The target is Phage tail assembly chaperone protein, E, or 41 or 14, from Moraxella cuniculi DSM 21768.

Target sequence: MSKFTRDTLLKAIAKPAKPKQVTVGDQSFYIRKISVKEQSELAKLNDGKDADVFQGVANLALVGLSDEDGNQLLTTDDLDAVLQMPVEMLFGLADQINHFNGFNKTVETAEKN

Starting antibody Fv, numbered sequentially along each chain: VH: DVQLQESGPSLVKPSQTLSLTCSVTGDTINIYIWSWIRKFPGNRLEYMGYVLLRDFPYYNPSLKSRISITRDTSKNQYYLDLNSVTTEDTATYYCANLLGDYWGQGTLVTVSA VL: DIVLTQSPATLSVTPGNSVSLSCRASQSRKDKLHWYQQKSHESPRLLIKYVSELESGIPSRFRGRGRGTRFRLSINSVETEDFGMYFCQQSSGYSLTFGGGTKLEIK

Predicted starting complex, target first:
Amino acid sequence: MSKFTRDTLLKAIAKPAKPKQVTVGDQSFYIRKISVKEQSELAKLNDGKDADVFQGVANLALVGLSDEDGNQLLTTDDLDAVLQMPVEMLFGLADQINHFNGFNKTVETAEKN
Amino acid sequence: DVQLQESGPSLVKPSQTLSLTCSVTGDTINIYIWSWIRKFPGNRLEYMGYVLLRDFPYYNPSLKSRISITRDTSKNQYYLDLNSVTTEDTATYYCANLLGDYWGQGTLVTVSA
Amino acid sequence: DIVLTQSPATLSVTPGNSVSLSCRASQSRKDKLHWYQQKSHESPRLLIKYVSELESGIPSRFRGRGRGTRFRLSINSVETEDFGMYFCQQSSGYSLTFGGGTKLEIK
């Protein structure tokens, strides 16, 4: 086992988490773990004056969809395309991403503290 | 061709928990936002809250921590639990989707000693 | 919190006349303002989404307009089936609220 140094720790932290393969309808996708920074960016997107539930679901898909290596697949330029997805597919993906990231569990734990 | 039907007690005593069930039948493929709304005597409507996707709830702040909305996808049902009721909770309770065209017929719940 | 103020509380009208119902928001709602109708002994019914988008099956005599904090529902040539309660509702962010309602009744 190598010693923990600043450089060794930073390299380990930078490595993307393993993505999860999920199926929504008859389509297969990869979803990813969302970093603390990305969660903060999602919160800012969702606090916009034009934000609503539908845009919030779409923003989650933009950040949570992954390639096979755990890298983010889409960007904010793809928002309109994501909003045109079948509702079942978009909301099903968002449900899977939320569960993979434990977002409701995080809120519940904070409220108890 | 979606139908929603409320069921539960029509009379609840003060300080008890009001528990209602919404049963959903028909093609629900495009319905992912499950809500409860109530109508008070005097014709005021209150949006109580909704569950987004499987288990991500949003609640009216006026109901604070005494409300819970949950769903059971295996039964096509979702539920309202309202704790510590008072006579001011007497209302007709509706289940509905958020911005869709589907509403239950409503169920009158009276809170009385 | 967002407050939606509807006026008047009651509007009496003779069938055939036109009416306009007001909804004022305490903060800007942009296009996240919707209108519902509830007739006696019926469940609420969505009439108009996003200020002006008429729902399928709703007669064209209903028209929504507005921007910012001021919104109106117009009914051109009121019919006897139109009497009942009318509510505005906002969906900005994740919080949803209804206005206090306007009762449309026969004069």

All structures and binding changes are computational predictions, not measurements.

The heavy Ile29→Phe, Leu53→Met and Leu99→Asp candidate is predicted to bind far less avidly than the starting design, which is the first reference. The original residues touch target Glu88, the Phe91/Ala94/Asp95 patch and Phe54, respectively. The candidate has no reliable pose. Placing a carboxylate beside target Phe54 may be costly, but no substitution is tested alone.

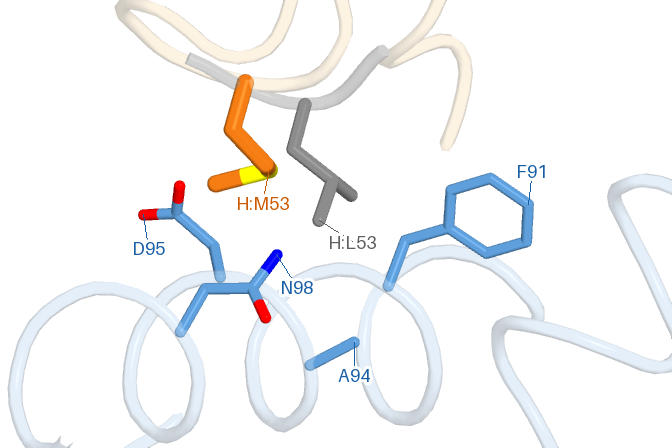
Heavy Leu53→Met overlaid on the reference pose near target Phe91, Ala94, Asp95 and Asn98, with the old side chain gray, the new one orange and target residues blue. In every panel, a dashed line is a polar contact in that particular model; only those that persist from model to model count as bonds in the text.

The light Lys30→Ser and Tyr94→Phe candidate is predicted to bind more tightly than the reference. In CDR-L3, Phe94 keeps the tyrosine's contact with target Val53 and adds Asn46 and Gly56, while light position 30 remains peripheral, near target Asp50. The pose shifts, and heavy Leu53 reaches target Asn98, so the gain may reflect a better overall fit. Both substitutions enter the reference.

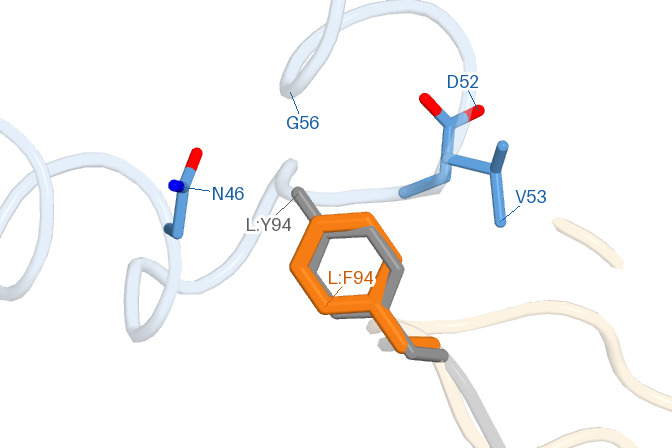
Light Tyr94→Phe with target Asn46, Asp52, Val53 and Gly56.

Bearing heavy Ile31→Phe and Leu99→Phe, the binder is expected to bind far less strongly. In the reference, heavy Ile31 rests against target Glu88 and heavy Leu99 grazes target Phe54. The larger rings may not fit, although no dependable pose is available to show this.

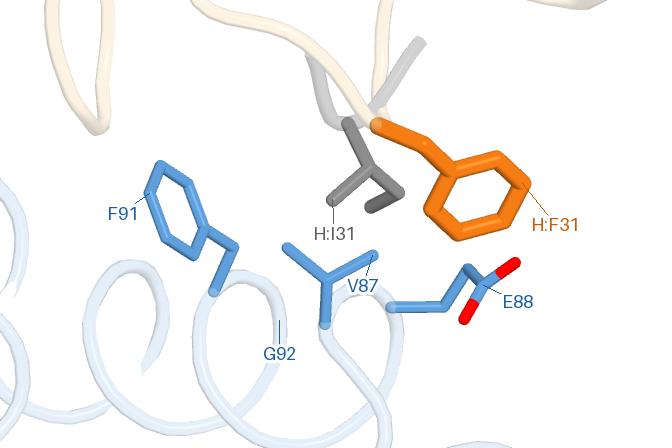
Heavy Ile31→Phe overlaid on the reference pose near target Val87, Glu88, Phe91 and Gly92.

With heavy Tyr50→Arg and Pro57→Arg applied, predicted binding is greatly reduced. In CDR-H2, Tyr50 covers target Val53, whereas Pro57 has no stable contact. The candidate cannot be placed with confidence. A charge beside the valine is a plausible liability, as is losing the proline's restraint on the loop.

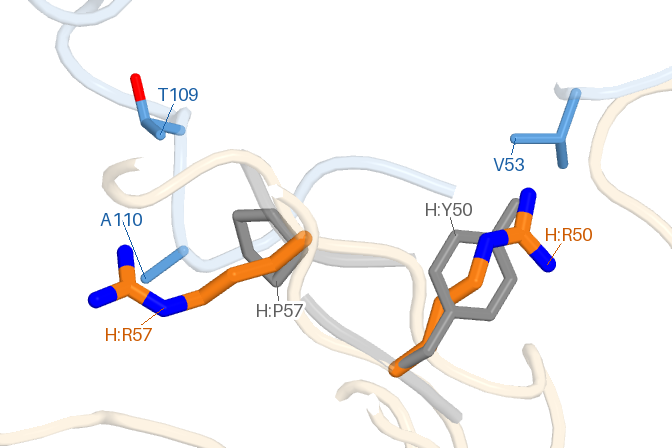
Heavy Tyr50→Arg and Pro57→Arg overlaid on the reference pose near target Val53, Thr109 and Ala110.

If heavy Leu53→Ile, heavy Arg54→Asn and light Ser92→Tyr are introduced, binding is predicted to weaken sharply. Heavy Leu53 lies along the target helix bearing Phe91, and heavy Arg54 forms a salt bridge with target Asp95 and a hydrogen bond to His99. Light Ser92 only brushes target Ala51. No clear pose emerges, so the loss cannot be traced to one site.

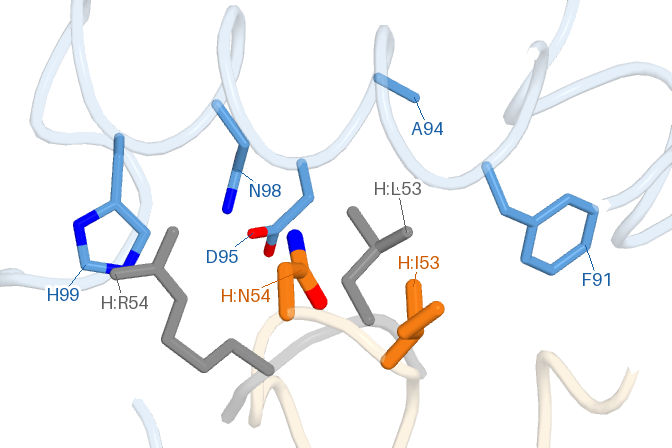
Heavy Leu53→Ile and Arg54→Asn overlaid on the reference pose near target Phe91, Ala94, Asp95, Asn98 and His99.

The heavy Ile29→Arg, Leu52→Tyr and Phe56→Met candidate is predicted to bind more avidly than the reference. Heavy Tyr52 retains the contacts with target Val53 and Val57, perhaps covering them more fully. Heavy Met56 only skims the target, and position 29 has no lasting contact before or after. Heavy Ile33 gains target Val53 as heavy Leu98 loses it, and heavy Arg54 gives up its hydrogen bond to target His99. These exchanges do not clearly explain the gain. All three substitutions are carried forward.

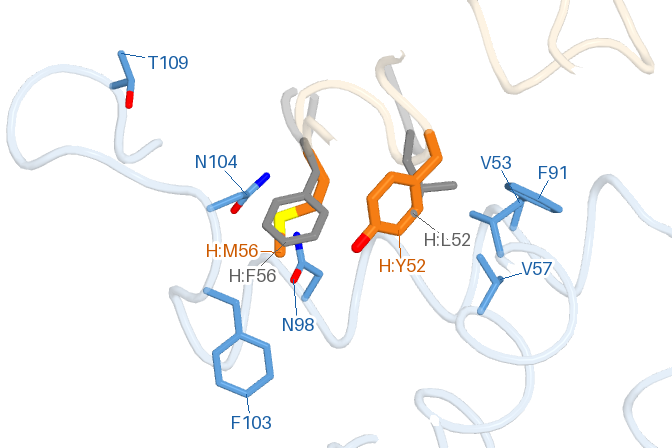
Heavy Leu52→Tyr and Phe56→Met with target Val53, Val57, Phe91, Asn98, Phe103, Asn104 and Thr109.

The heavy Arg54→Ser and light Arg29→Gln candidate is modelled as binding about as tightly as the reference, which is retained. Heavy Ser54 keeps the backbone hydrogen bond to target Asp95 and replaces the salt bridge with hydrogen bonds to Asp95 and His99. Light position 29 loses a marginal contact with target Lys49. The salt bridge therefore appears replaceable by suitable neutral polar contacts.

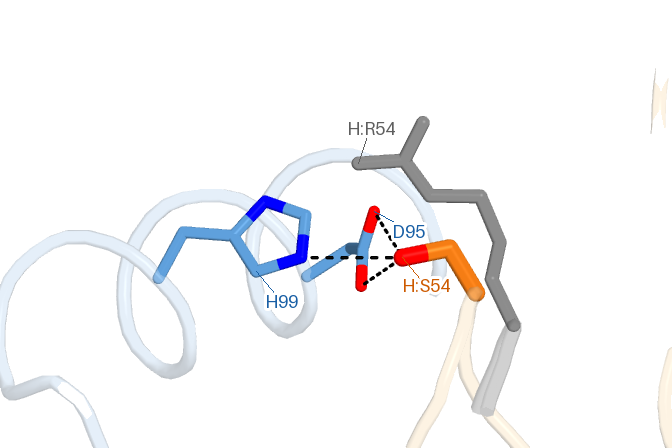
Heavy Arg54→Ser with target Asp95 and His99.

Bearing heavy Ile33→Arg, heavy Leu53→Phe and light Ser92→Arg, the binder is expected to bind much less strongly. Heavy Ile33, in CDR-H1, sits among target Val53, Phe54 and Phe91, a poor environment for a charge. That mismatch could account for the lack of a credible pose, though the changes beside target Ala94 and Ala51 may also contribute.

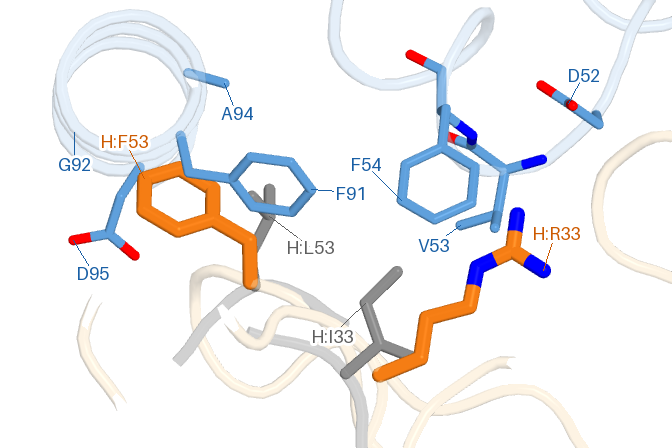
Heavy Leu53→Phe and Ile33→Arg overlaid on the reference pose near target Asp52, Val53, Phe54, Phe91, Gly92, Ala94 and Asp95.

With heavy Arg54→Gln and light Phe94→Asn applied, computed binding is reduced. Heavy Gln54 keeps the backbone hydrogen bond to target Asp95 and touches His99, but the salt bridge is gone. Light Asn94 makes only a glancing contact with target Val53, where the ring also reached Asn46 and Gly56. Since heavy position 54 has already tolerated a neutral residue, the lost ring is the likelier cause.

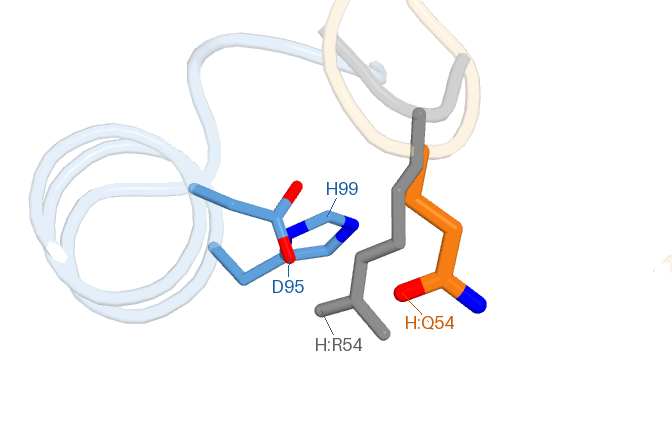
Heavy Arg54→Gln with target Asp95 and His99.

If heavy Tyr50→Met, heavy Asp55→Phe and light Phe94→Trp are introduced, binding is expected to weaken. Heavy Met50 still meets target Val53, but heavy Phe55 cannot reproduce the aspartate's hydrogen bond to target Asn104. Light Trp94 trades target Gly56 for Ala51 and Asp52. Backbone hydrogen bonds from heavy Arg54 to target Asp95 and from light Gly93 to target Val53 also disappear, suggesting that the added bulk unsettles the fit.

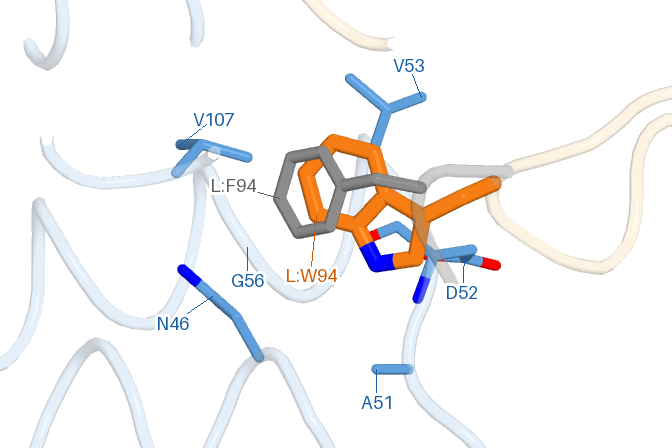
Light Phe94→Trp with target Asn46, Ala51, Asp52, Val53, Gly56 and Val107.

The heavy Tyr52→Phe and light Phe94→Asn candidate is expected to bind far less avidly than the reference. Both original rings contact target Val53, and the candidate yields no trustworthy pose. Light Asn94 previously accompanied a smaller loss, so removing the heavy Tyr52 hydroxyl may compound it. However, no hydrogen bond is seen for that hydroxyl, and leucine also supports a pose there.

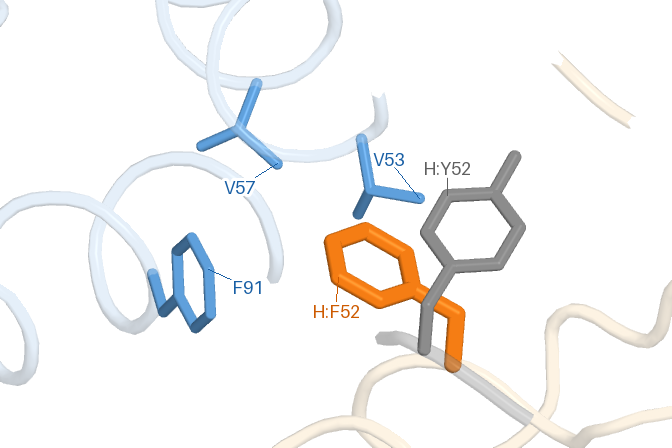
Heavy Tyr52→Phe with target Val53, Val57 and Phe91.

The heavy Ile33→Asn, heavy Asp55→Asn and light Phe94→Leu candidate is predicted to bind far less tightly. It puts a polar amide into the hydrophobic cluster around target Phe54, alters the hydrogen-bond partner of target Asn104 and removes a ring from target Val53. Its placement is uncertain, but the result is consistent with a need for a nonpolar residue at heavy position 33.

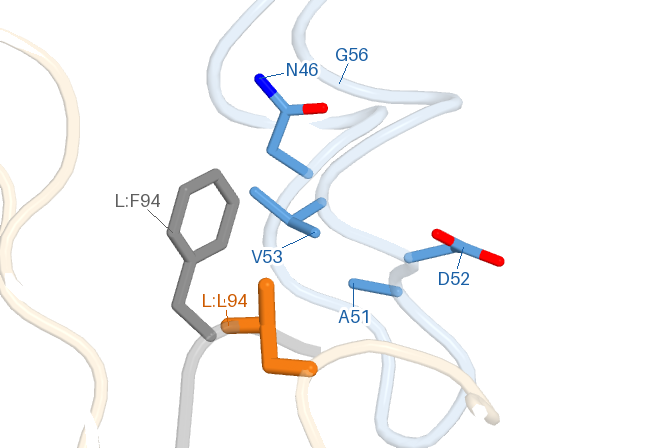
Light Phe94→Leu with target Asn46, Ala51, Asp52, Val53 and Gly56.

Bearing heavy Tyr50→Met and Arg54→Tyr, the binder is expected to bind much less strongly. The reference residues engage target Val53 and Asp95, respectively, and the new arrangement is unresolved. Heavy Met50 was compatible with a pose earlier, which points tentatively to the bulky ring at position 54, where arginine, serine and glutamine all fit.

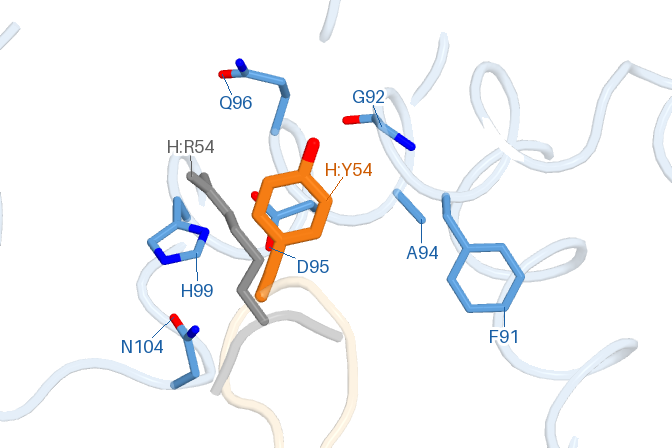
Heavy Arg54→Tyr overlaid on the reference pose near target Phe91, Gly92, Ala94, Asp95, Gln96, His99 and Asn104.

With heavy Tyr32→Met, Leu53→Phe and Leu98→Tyr and light Phe94→Tyr applied, modelled binding is enhanced. Heavy Phe53 keeps the leucine's contacts and adds target Val57. In CDR-H3, Tyr98 extends from target Phe54 to Val53, and heavy Tyr52 gains target Phe91. Heavy Met32 preserves the contacts with target Val87, Glu88 and Phe91, while light Tyr94 exchanges target Gly56 for Asp52. Broader hydrophobic coverage may outweigh the lost backbone hydrogen bond from heavy Arg54 to target Asp95. All four substitutions enter the reference, which also suggests that heavy Phe53 was not the main liability when combined with heavy Arg33.

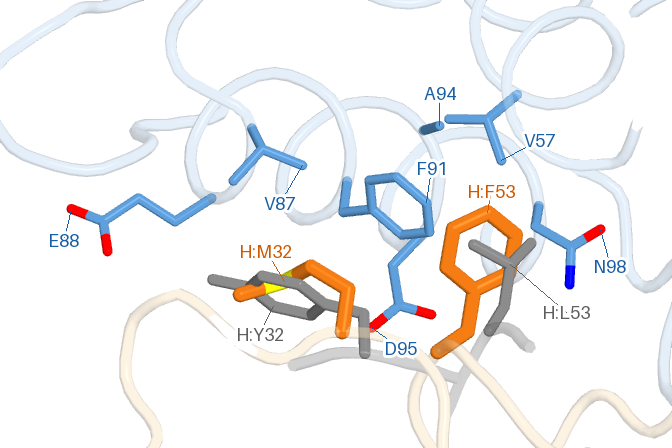
Heavy Leu53→Phe and Tyr32→Met with target Val57, Val87, Glu88, Phe91, Ala94, Asp95 and Asn98.

If heavy Asn30→Asp, Phe53→Ile and Arg54→Thr are introduced, binding is predicted to weaken greatly. Heavy Asp30 brings a negative charge close to target Glu88, and heavy Ile53 no longer reaches target Val57 or Ala94. Heavy Thr54 replaces the salt bridge to target Asp95 with hydrogen bonds, much as serine did. Repulsion and poorer packing are thus the more plausible causes, and modest gains in light-chain contacts do not offset the loss.

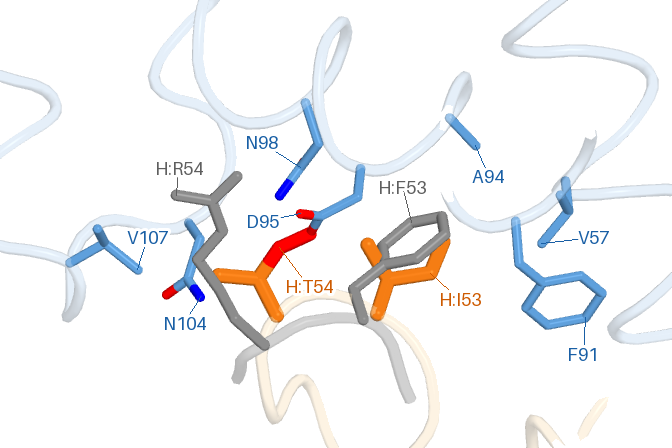
Heavy Phe53→Ile and Arg54→Thr with target Val57, Phe91, Ala94, Asp95, Asn98, Asn104 and Val107.

The candidate with heavy Tyr50→Phe and light Ser30→Thr, Lys32→Asp and Ser91→Thr is expected to bind far less avidly than the reference. In CDR-L1, Ser30 makes a backbone hydrogen bond to target Asp50 and Lys32 a salt bridge with target Asp52. No convincing pose is found. Charge reversal beside this acidic loop is the most obvious explanation, although the three conservative changes cannot be excluded.

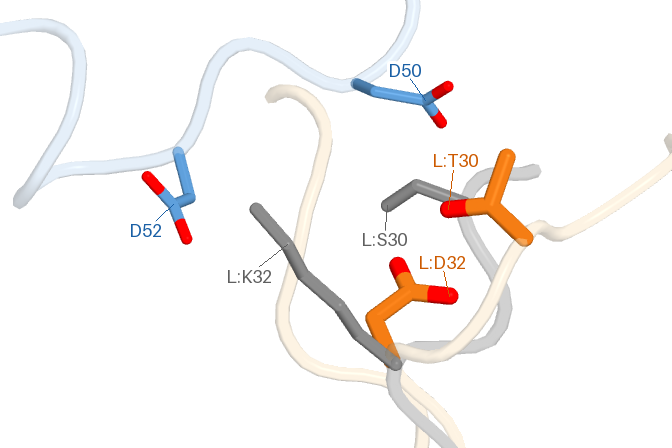
Light Ser30→Thr and Lys32→Asp overlaid on the reference pose near target Asp50 and Asp52.

The best design is predicted to bind far more strongly than the start, with a confidently modelled interface. It carries heavy Ile29→Arg, Tyr32→Met, Leu52→Tyr, Leu53→Phe, Phe56→Met and Leu98→Tyr, plus light Lys30→Ser. Light position 94 has returned to tyrosine.

Final sequence: VH: DVQLQESGPSLVKPSQTLSLTCSVTGDTRNIMIWSWIRKFPGNRLEYMGYVYFRDMPYYNPSLKSRISITRDTSKNQYYLDLNSVTTEDTATYYCANYLGDYWGQGTLVTVSA VL: DIVLTQSPATLSVTPGNSVSLSCRASQSRSDKLHWYQQKSHESPRLLIKYVSELESGIPSRFRGRGRGTRFRLSINSVETEDFGMYFCQQSSGYSLTFGGGTKLEIK

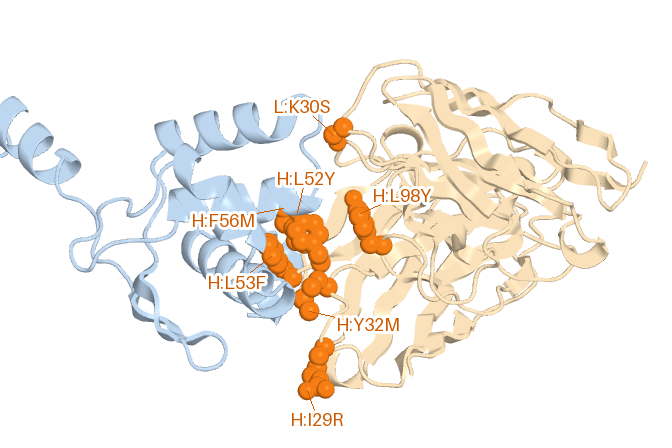
The final complex, with the target pale blue, the binder pale orange and side chains differing from the start as orange spheres.

The predictions favor broad nonpolar coverage of target Val53, Phe54, Val57 and Phe91. This comes from isoleucine at heavy 33, aromatic rings at heavy 50, 52, 53 and 98, methionine or tyrosine at heavy 32, and phenylalanine or tyrosine at light 94. At the acidic edges, they favor lysine at light 32 opposite target Asp52, and arginine or hydrogen-bonding serine at heavy 54 opposite target Asp95.

They disfavor charged or polar residues at heavy 33, arginine at heavy 50, and acidic residues near target Asp52 or Glu88. Isoleucine at heavy 53, a ring at heavy 54, and asparagine, leucine or tryptophan at light 94 likewise appear only in candidates predicted to bind more weakly. Because every candidate combines substitutions, these preferences for individual positions remain inferences.